Notes on a helical minibinder for plant Mediator subunit 11

A phenylalanine sits among methionines and isoleucines on the helical surface of the target, Mediator of RNA polymerase II transcription subunit 11 from flowering plants (Mesangiospermae). An 80-residue binder lays two helices along this surface. Every structure and binding effect here is a model prediction, and none is an experimental finding.

Target sequence: MASQFGPRISSVNSMDSQSQNTSLQRLHHVEKRIIRVLELAGGIMDELSNSTGPRVEVVNSHCREFMQSIKDIQVTLREEIKSACEYRPFEKCDYSSRIANEICCKKLEYVIEQLDSMKQSIEQYHNAV

Starting binder: MSKELEEYIKEFLKVAQEFAEEIIELRAEFEEKLEKSSDPEEIEEITKEYLEKIIEIVERAKSVFKDILLKILEELEKEK

Co-folded model of the target and the binder:
């Protein structure tokens, strides 16, 4: 009988690091990377709008990070799908509430704001002429 | 900024917007299916389907993003 079966001390923190890599946590990780991709897209657009001219090495660096983030999403999703046959309980009762608060209210709103910022930068450039 | 560079930038923005919109729509569909299910095995299958659809969107967008970014970089190098 192992001693770690007895206590359920703040196990949430340890479980998150290793044994709690659930489908919900992997889904959350994938969605976080999607937000990062769009943040990098905004960074590319911001440097292209630089008033003293775009710095090619900065644009190139952002483009490399952007494409790497897309590749990371592909790798993560394929690993998640391969691992999906392992039995892991999915906790429905918390999922919808938690997703509505974290994804829709924060992360997806941020994506929309980034897209609006890019549109405004392009429009300001045209109007400044 | 050259006319070609401006056109590639607009296309990059358009593709990024479409990518975000597809994810948002897919997310809404996923949440709708979850609300209709109480079976843990069905919920896991719905989640797997959602992840598979995300990978389809990413794979479709990846080559388009790569092509546009290479053209943007190429146009920037012409100014040096």
């Amino acid at each position: 009988m192992a001693s770690q079966f007895g206590p359920r001390i703040s196990s949430v923190n340890s479980m998150d690091s290793q044994s709690q890599n659930t489908s919900l946590q992997r889904l959350h990780h994938v969605e976080k990377r999607i937000i990062r991709v769009l943040e990098l897209a905004g960074g590319i657009m911001d440097e292209l709008s630089n008033s003293t001219g775009p710095r090619v090495e900065v644009v190139n660096s952002h483009c490399r990070e952007f494409m790497q983030s897309i590749k990371d999403i592909q790798v993560t999703l394929r690993e998640e799908i391969k691992s999906a046959c392992e039995y892991r309980p999915f906790e429905k009762c918390d999922y919808s509430s938690r997703i509505a608060n974290e994804i829709c209210c924060k992360k997806l709103e941020y994506v929309i704001e980034q897209l609006d910022s890019m549109k405004q930068s392009i429009e300001q450039y045209h109007n400044a002429v | 900024m050259s006319k070609e560079l401006e056109e590639y930038i607009k296309e990059f923005l358009k593709v990024a917007q479409e990518f975000a919109e597809e994810i948002i729509e897919l997310r809404a569909e996923f949440e709708e299916k979850l609300e209709k299910s109480s079976d843990p095995e069905e919920i896991e299958e719905i989640t797997k389907e959602y992840l598979e659809k995300i990978i389809e969107i990413v794979e479709r967008a990846k080559s388009v993003f790569k092509d546009i970014l290479l053209k943007i970089l190429e146009e920037l190098e012409k100014e040096k």

Each mutant is built on the incumbent, the best design so far, and compared with it. Replacements are always in the binder, and their partners are labelled as target residues.

The first mutant combines L34M and L69Q. L34, on helix 1, touches target Y95 and makes a backbone hydrogen bond to target K92. L69, on helix 2, rests against target I44, C63, F66 and M67. All told, this variant is predicted to bind much more weakly, and no reliable pose emerges. A polar amide in that hydrophobic pocket is the likely problem, though L34M may contribute.

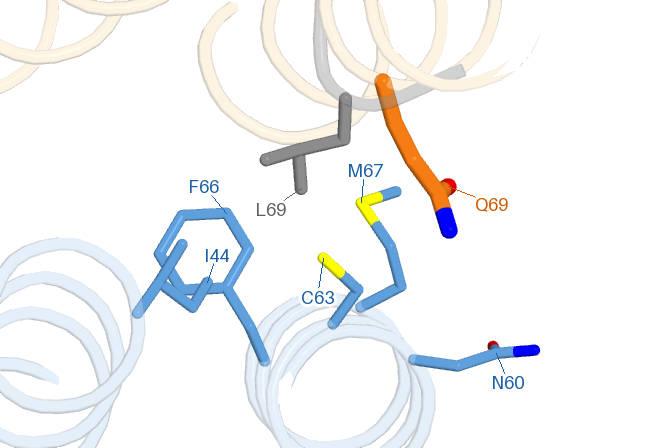
L69Q laid onto the earlier design's pose by target I44, N60, C63, F66 and M67, with the old side chain gray, the new one orange and the target's residues blue. Only one of the repeated predictions is pictured each time, with dashes for its possible hydrogen bonds; the text counts only contacts that most of the models share.

Next come A16S and E77M. A16 grazes target L38 and L115, and E77 grazes target V56. With both in place, predicted binding is about the same as for the incumbent. Serine also brushes target A41, methionine stays marginal, and binder Q17 gains a hydrogen bond to target D116 while binder F30 loses target Y95. Both positions probably touch too lightly for these replacements to register.

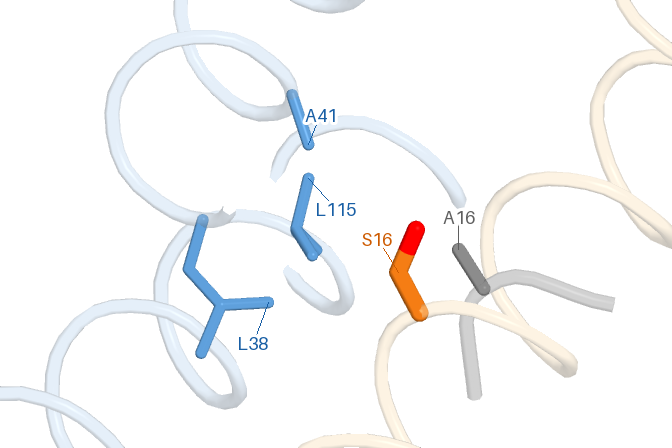
A16S beside target L38, A41 and L115.

E6T replaces a glutamate early in helix 1 that hydrogen-bonds to target H126. The binder with E6T is a comparable hit to the incumbent in the prediction. Threonine leans on the histidine without the bond, suggesting that simple contact serves as well at this edge. The starting design remains the incumbent.

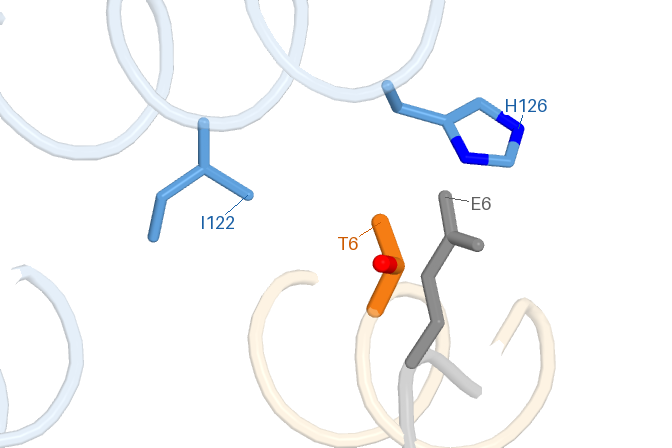
E6T beside target I122 and H126.

K10R and K80I are tried together. K10 just reaches target H126, and the terminal K80 lies against target V56. As a variant of the incumbent, this mutant is expected to be a weaker binder. Its placement is uncertain, and these sparse contacts do not explain the decline.

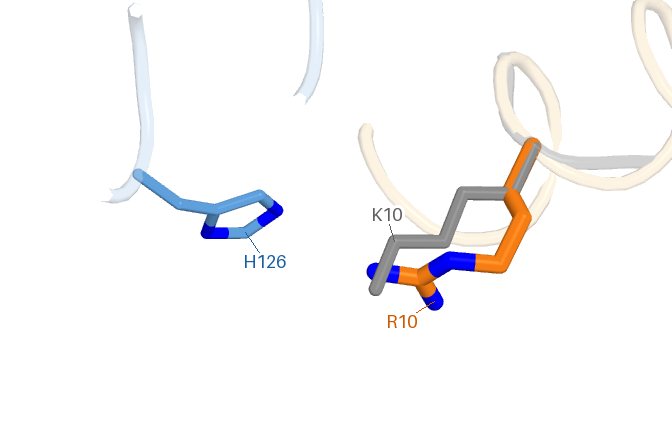
K10R laid onto the earlier design's pose, near target H126.

F30W and F65Q change a ring on each helix. F30 contacts target Y95, and F65 contacts target F66 and I70. Following these replacements, the modelled complex shows severely impaired binding, with no dependable pose. Glutamine is probably a poor cover for those nonpolar partners, although the larger tryptophan could also interfere.

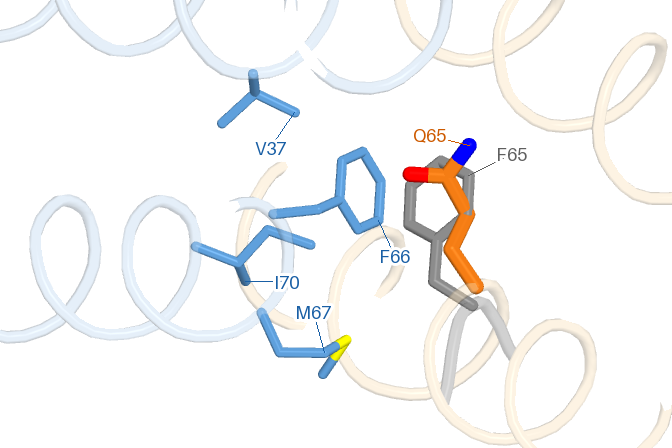
F65Q laid onto the earlier design's pose, near target V37, F66, M67 and I70.

The next mutant carries E31Q and L76E. Binder E31 only skims target I99, whereas L76 nestles against target L48, P54 and V59. All told, the variant is predicted to bind far more weakly, and it has no settled pose. The likelier cause is the cost of putting a carboxylate in a hydrophobic patch.

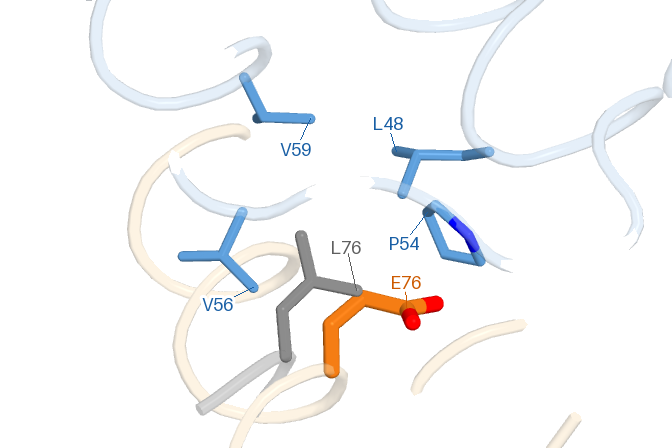
L76E beside target L48, P54, V56 and V59.

I54L alters a helix 2 residue that sits against target I34 and L77. With I54L in place, predicted binding is much stronger than for the incumbent. Leucine keeps both partners. Elsewhere, binder E35 gains a salt bridge to target R98 and binder E44 reaches target P89, while contacts with target Y95 and I81 are reduced. Leucine branches farther from the backbone and suits a helix better than isoleucine, so it may seat the binder more comfortably. This mutant becomes the incumbent.

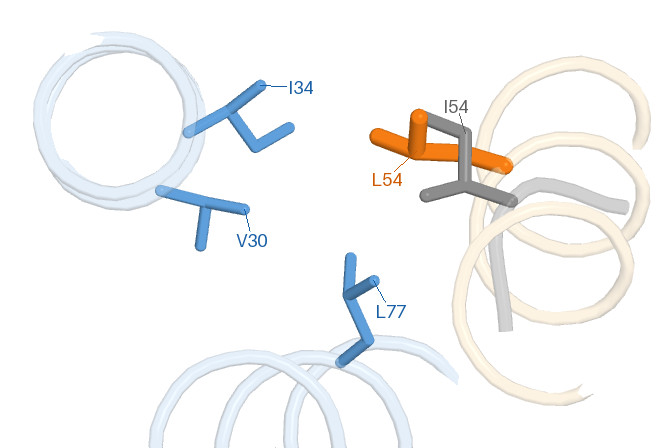
I54L beside target V30, I34 and L77.

L34I comes with V58A. In this incumbent, L34 lightly touches target Y95, and V58 fits against target I73, Q74 and L77. The binder with both is a far weaker predicted hit, and it cannot be placed with confidence. Alanine may leave a cavity in the middle of the interface, and the branched isoleucine may disturb the end of helix 1.

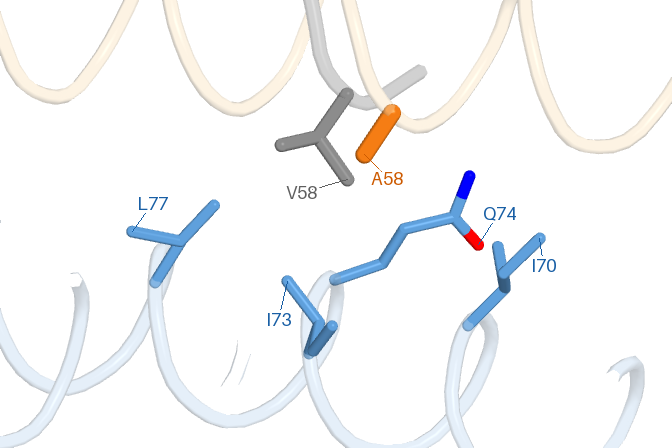
V58A beside target I70, I73, Q74 and L77.

F19L is paired with E59Q. F19 covers target I34 and L38, while E59 hydrogen-bonds to target Q74 and forms a salt bridge with target R78. As a variant of the incumbent, this is modelled as a much weaker binder. Leucine retains only target L38, and glutamine hardly reaches either polar partner. Binder F12 also loses target I44, and the bridge to target R98 goes. Thinner hydrophobic packing is a plausible cause, but the two replacements cannot be separated.

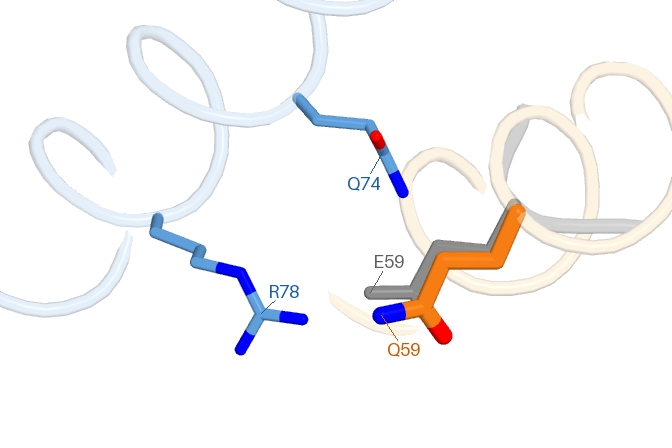
E59Q beside target Q74 and R78.

Y50K and E59L follow. Y50 lies on target L27 and hydrogen-bonds to target E31, and E59 engages target Q74 and R78. After these replacements, the complex shows badly impaired binding in the prediction, and its pose is unresolved. Lysine could pair with the glutamate but probably cannot match the ring's packing, and the leucine side chain offers no hydrogen bond to target Q74.

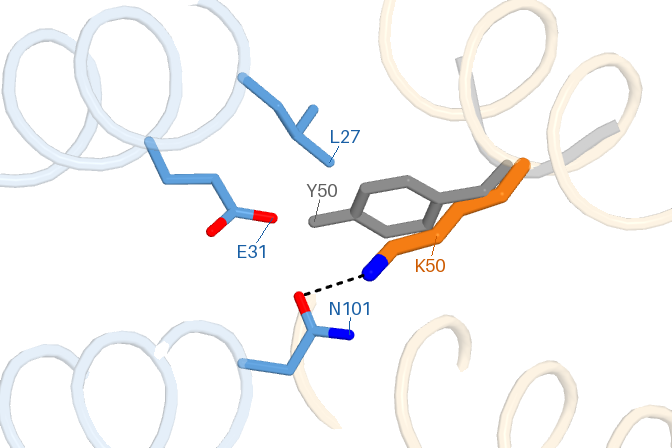
Y50K beside target L27, E31 and N101.

The next mutant has R27K and E77K. R27 forms a salt bridge with target E31 and a hydrogen bond with target N101, while E77 grazes target V56. All told, the variant is predicted to bind more strongly. K27 keeps both polar links, adds a hydrogen bond to target Y95 and touches target C105, and K77 settles against target V56. The slimmer lysine may fit the polar cluster at position 27 better, but the credit belongs to the pair. Both replacements enter the incumbent.

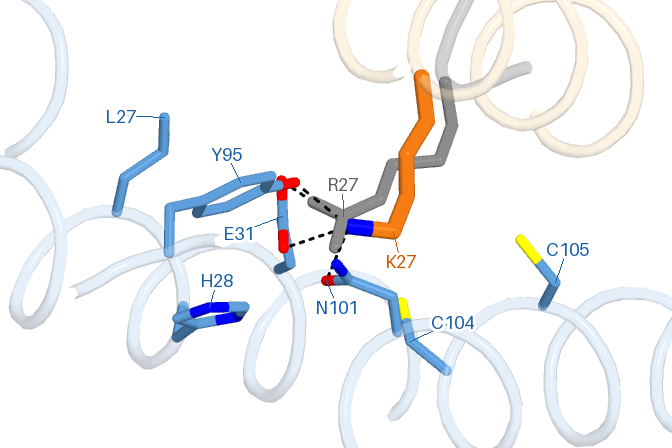
R27K among target L27, H28, E31, Y95, N101, C104 and C105.

M1W and L76W place tryptophans near both termini. M1 touches target Y125, and L76 sits on target L48, P54 and V59. With both in place, computed binding is far weaker than for the incumbent. W1 moves to target L48 and S49, and W76 adds target V56, but binder I72, L73 and I43 each lose a partner. The two large rings, both against target L48, may prop the binder away from the surface.

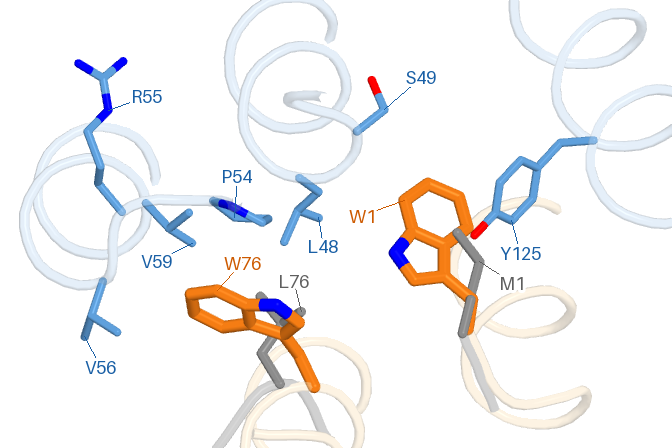
L76W and M1W among target L48, S49, P54, R55, V56, V59 and Y125.

F19E is combined with F30Y. F19 lies over target I34 and L38, and F30 meets target L27 and Y95. The binder with this pair is predicted to be a much weaker hit, and no trustworthy pose results. A charge against two aliphatic side chains is the likelier culprit, though the added hydroxyl is not tested alone.

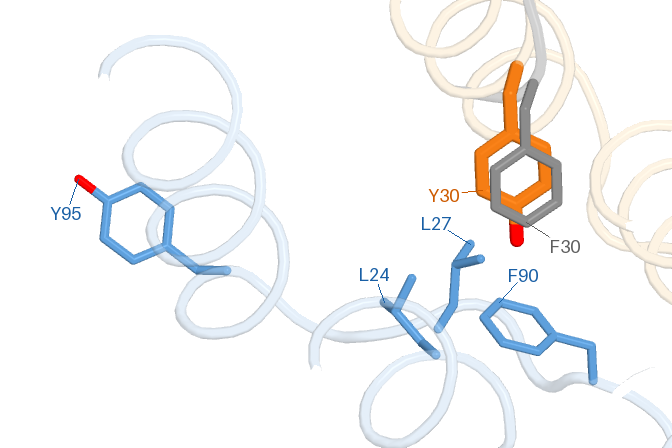
F30Y beside target L24, L27, F90 and Y95.

L13A and E59S shorten a side chain on each helix. L13 contacts target M45, L115, M118 and K119, and E59 still engages target Q74 and R78. As a variant of the incumbent, this mutant is expected to be a stronger binder. Alanine keeps only target M45 and K119. Serine preserves the hydrogen bond to target Q74 without the salt bridge, so that bridge appears dispensable. The contacts, all kept or lost, do not explain the gain. Both replacements are carried forward.

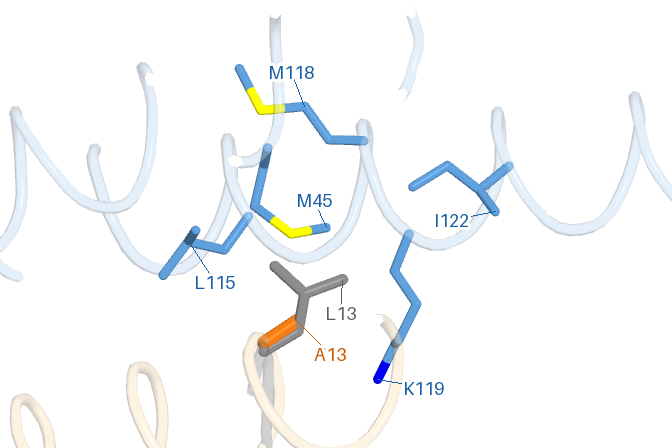
L13A beside target M45, L115, M118, K119 and I122.

A13L restores the leucine, alongside K62E. A13 touches target M45 and K119, while K62 lies on target I70 and hydrogen-bonds to target Q74. Following the pair, the modelled complex shows essentially unchanged binding. Leucine regains target L115 and M118, and glutamate rests on target M67, I70 and Q74 without the bond. Both positions seem tolerant, unless opposing effects cancel. The incumbent stands.

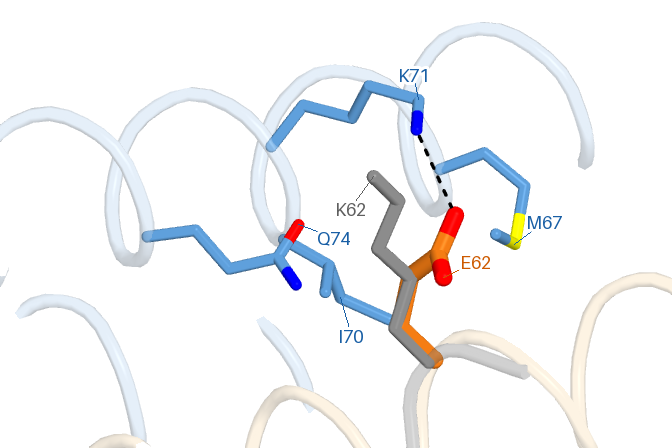
K62E beside target M67, I70, K71 and Q74.

L69S, on its own, changes the leucine held by target I44, C63, F66 and M67. All told, the L69S variant is predicted to bind much more weakly. Serine reaches only target C63, which neighbouring binder L73 now loses. A small polar side chain presumably leaves the hydrophobic pocket unfilled.

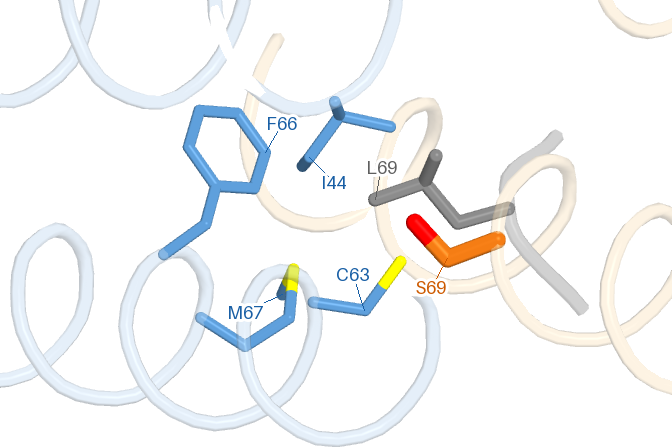
L69S beside target I44, C63, F66 and M67.

E35T is tried with L69F. E35 makes the salt bridge to target R98, and L69 occupies the same pocket. With both in place, computed binding is about the same as for the incumbent, which is retained. Threonine scarcely reaches the arginine. Phenylalanine keeps all of leucine's partners, though binder F12 loses target F66 and binder L73 loses target C63. Set beside glutamine and serine, this suggests that the pocket needs nonpolar bulk more than one exact shape.

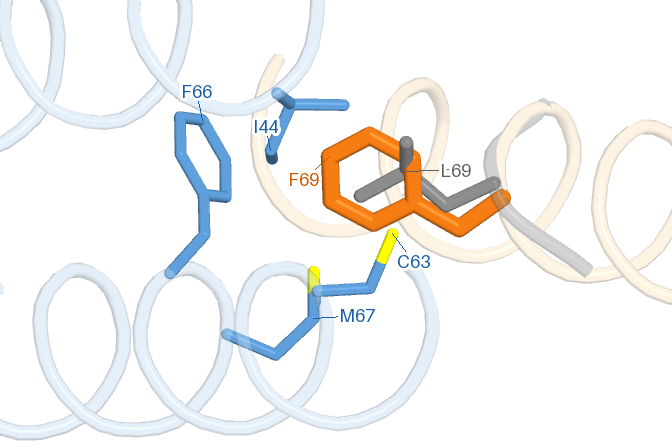
L69F beside target I44, C63, F66 and M67.

S37D comes with K62N. S37, in the loop between the helices, makes a backbone hydrogen bond to target K92, and K62 contacts target I70 and Q74. The binder with both is a far weaker hit than the incumbent in the prediction. Asparagine keeps the lysine's partners and its hydrogen bond, but aspartate has no lasting target contact, and the bridge to target R98 disappears. A disturbed loop is the more plausible cause, although asparagine also suits a helix poorly.

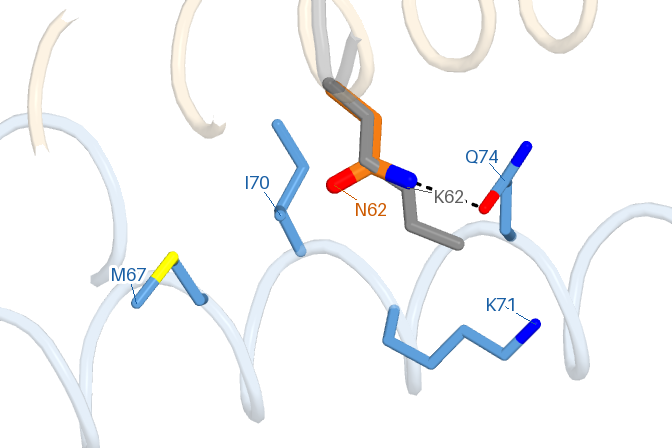
K62N beside target M67, I70, K71 and Q74.

The best design overall carries L13A, R27K, I54L, E59S and E77K. It is predicted to bind far more strongly than the starting binder, with a confidently modelled interface.

Final binder: MSKELEEYIKEFAKVAQEFAEEIIELKAEFEEKLEKSSDPEEIEEITKEYLEKLIEIVSRAKSVFKDILLKILEELKKEK

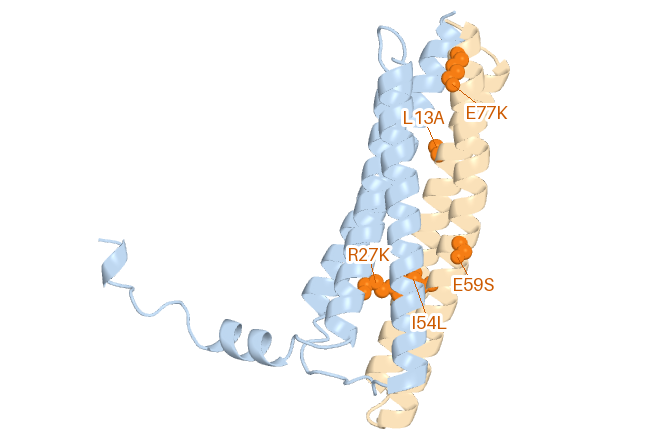
The final complex, with the target pale blue, the binder pale orange and side chains that differ from the start as orange spheres.

Against this target, the predictions favor a long hydrophobic face of well-fitted side chains. The clearest evidence is for leucine over isoleucine at binder position 54, against target I34 and L77, and for nonpolar bulk, leucine or phenylalanine, at position 69 beside target F66. Paired replacements also support keeping binder F19, Y50, V58, F65 and L76.

Among polar contacts, the predictions favor lysine at binder position 27 facing target E31 and N101, serine at 59 bonding to target Q74, and a loop that holds target K92. The salt bridges to target R78 and R98 look optional, and binder positions 6, 13, 16 and 77 allow some variety. They disfavor polar or charged groups on the hydrophobic face, smaller side chains at its centre, and paired tryptophans near the termini.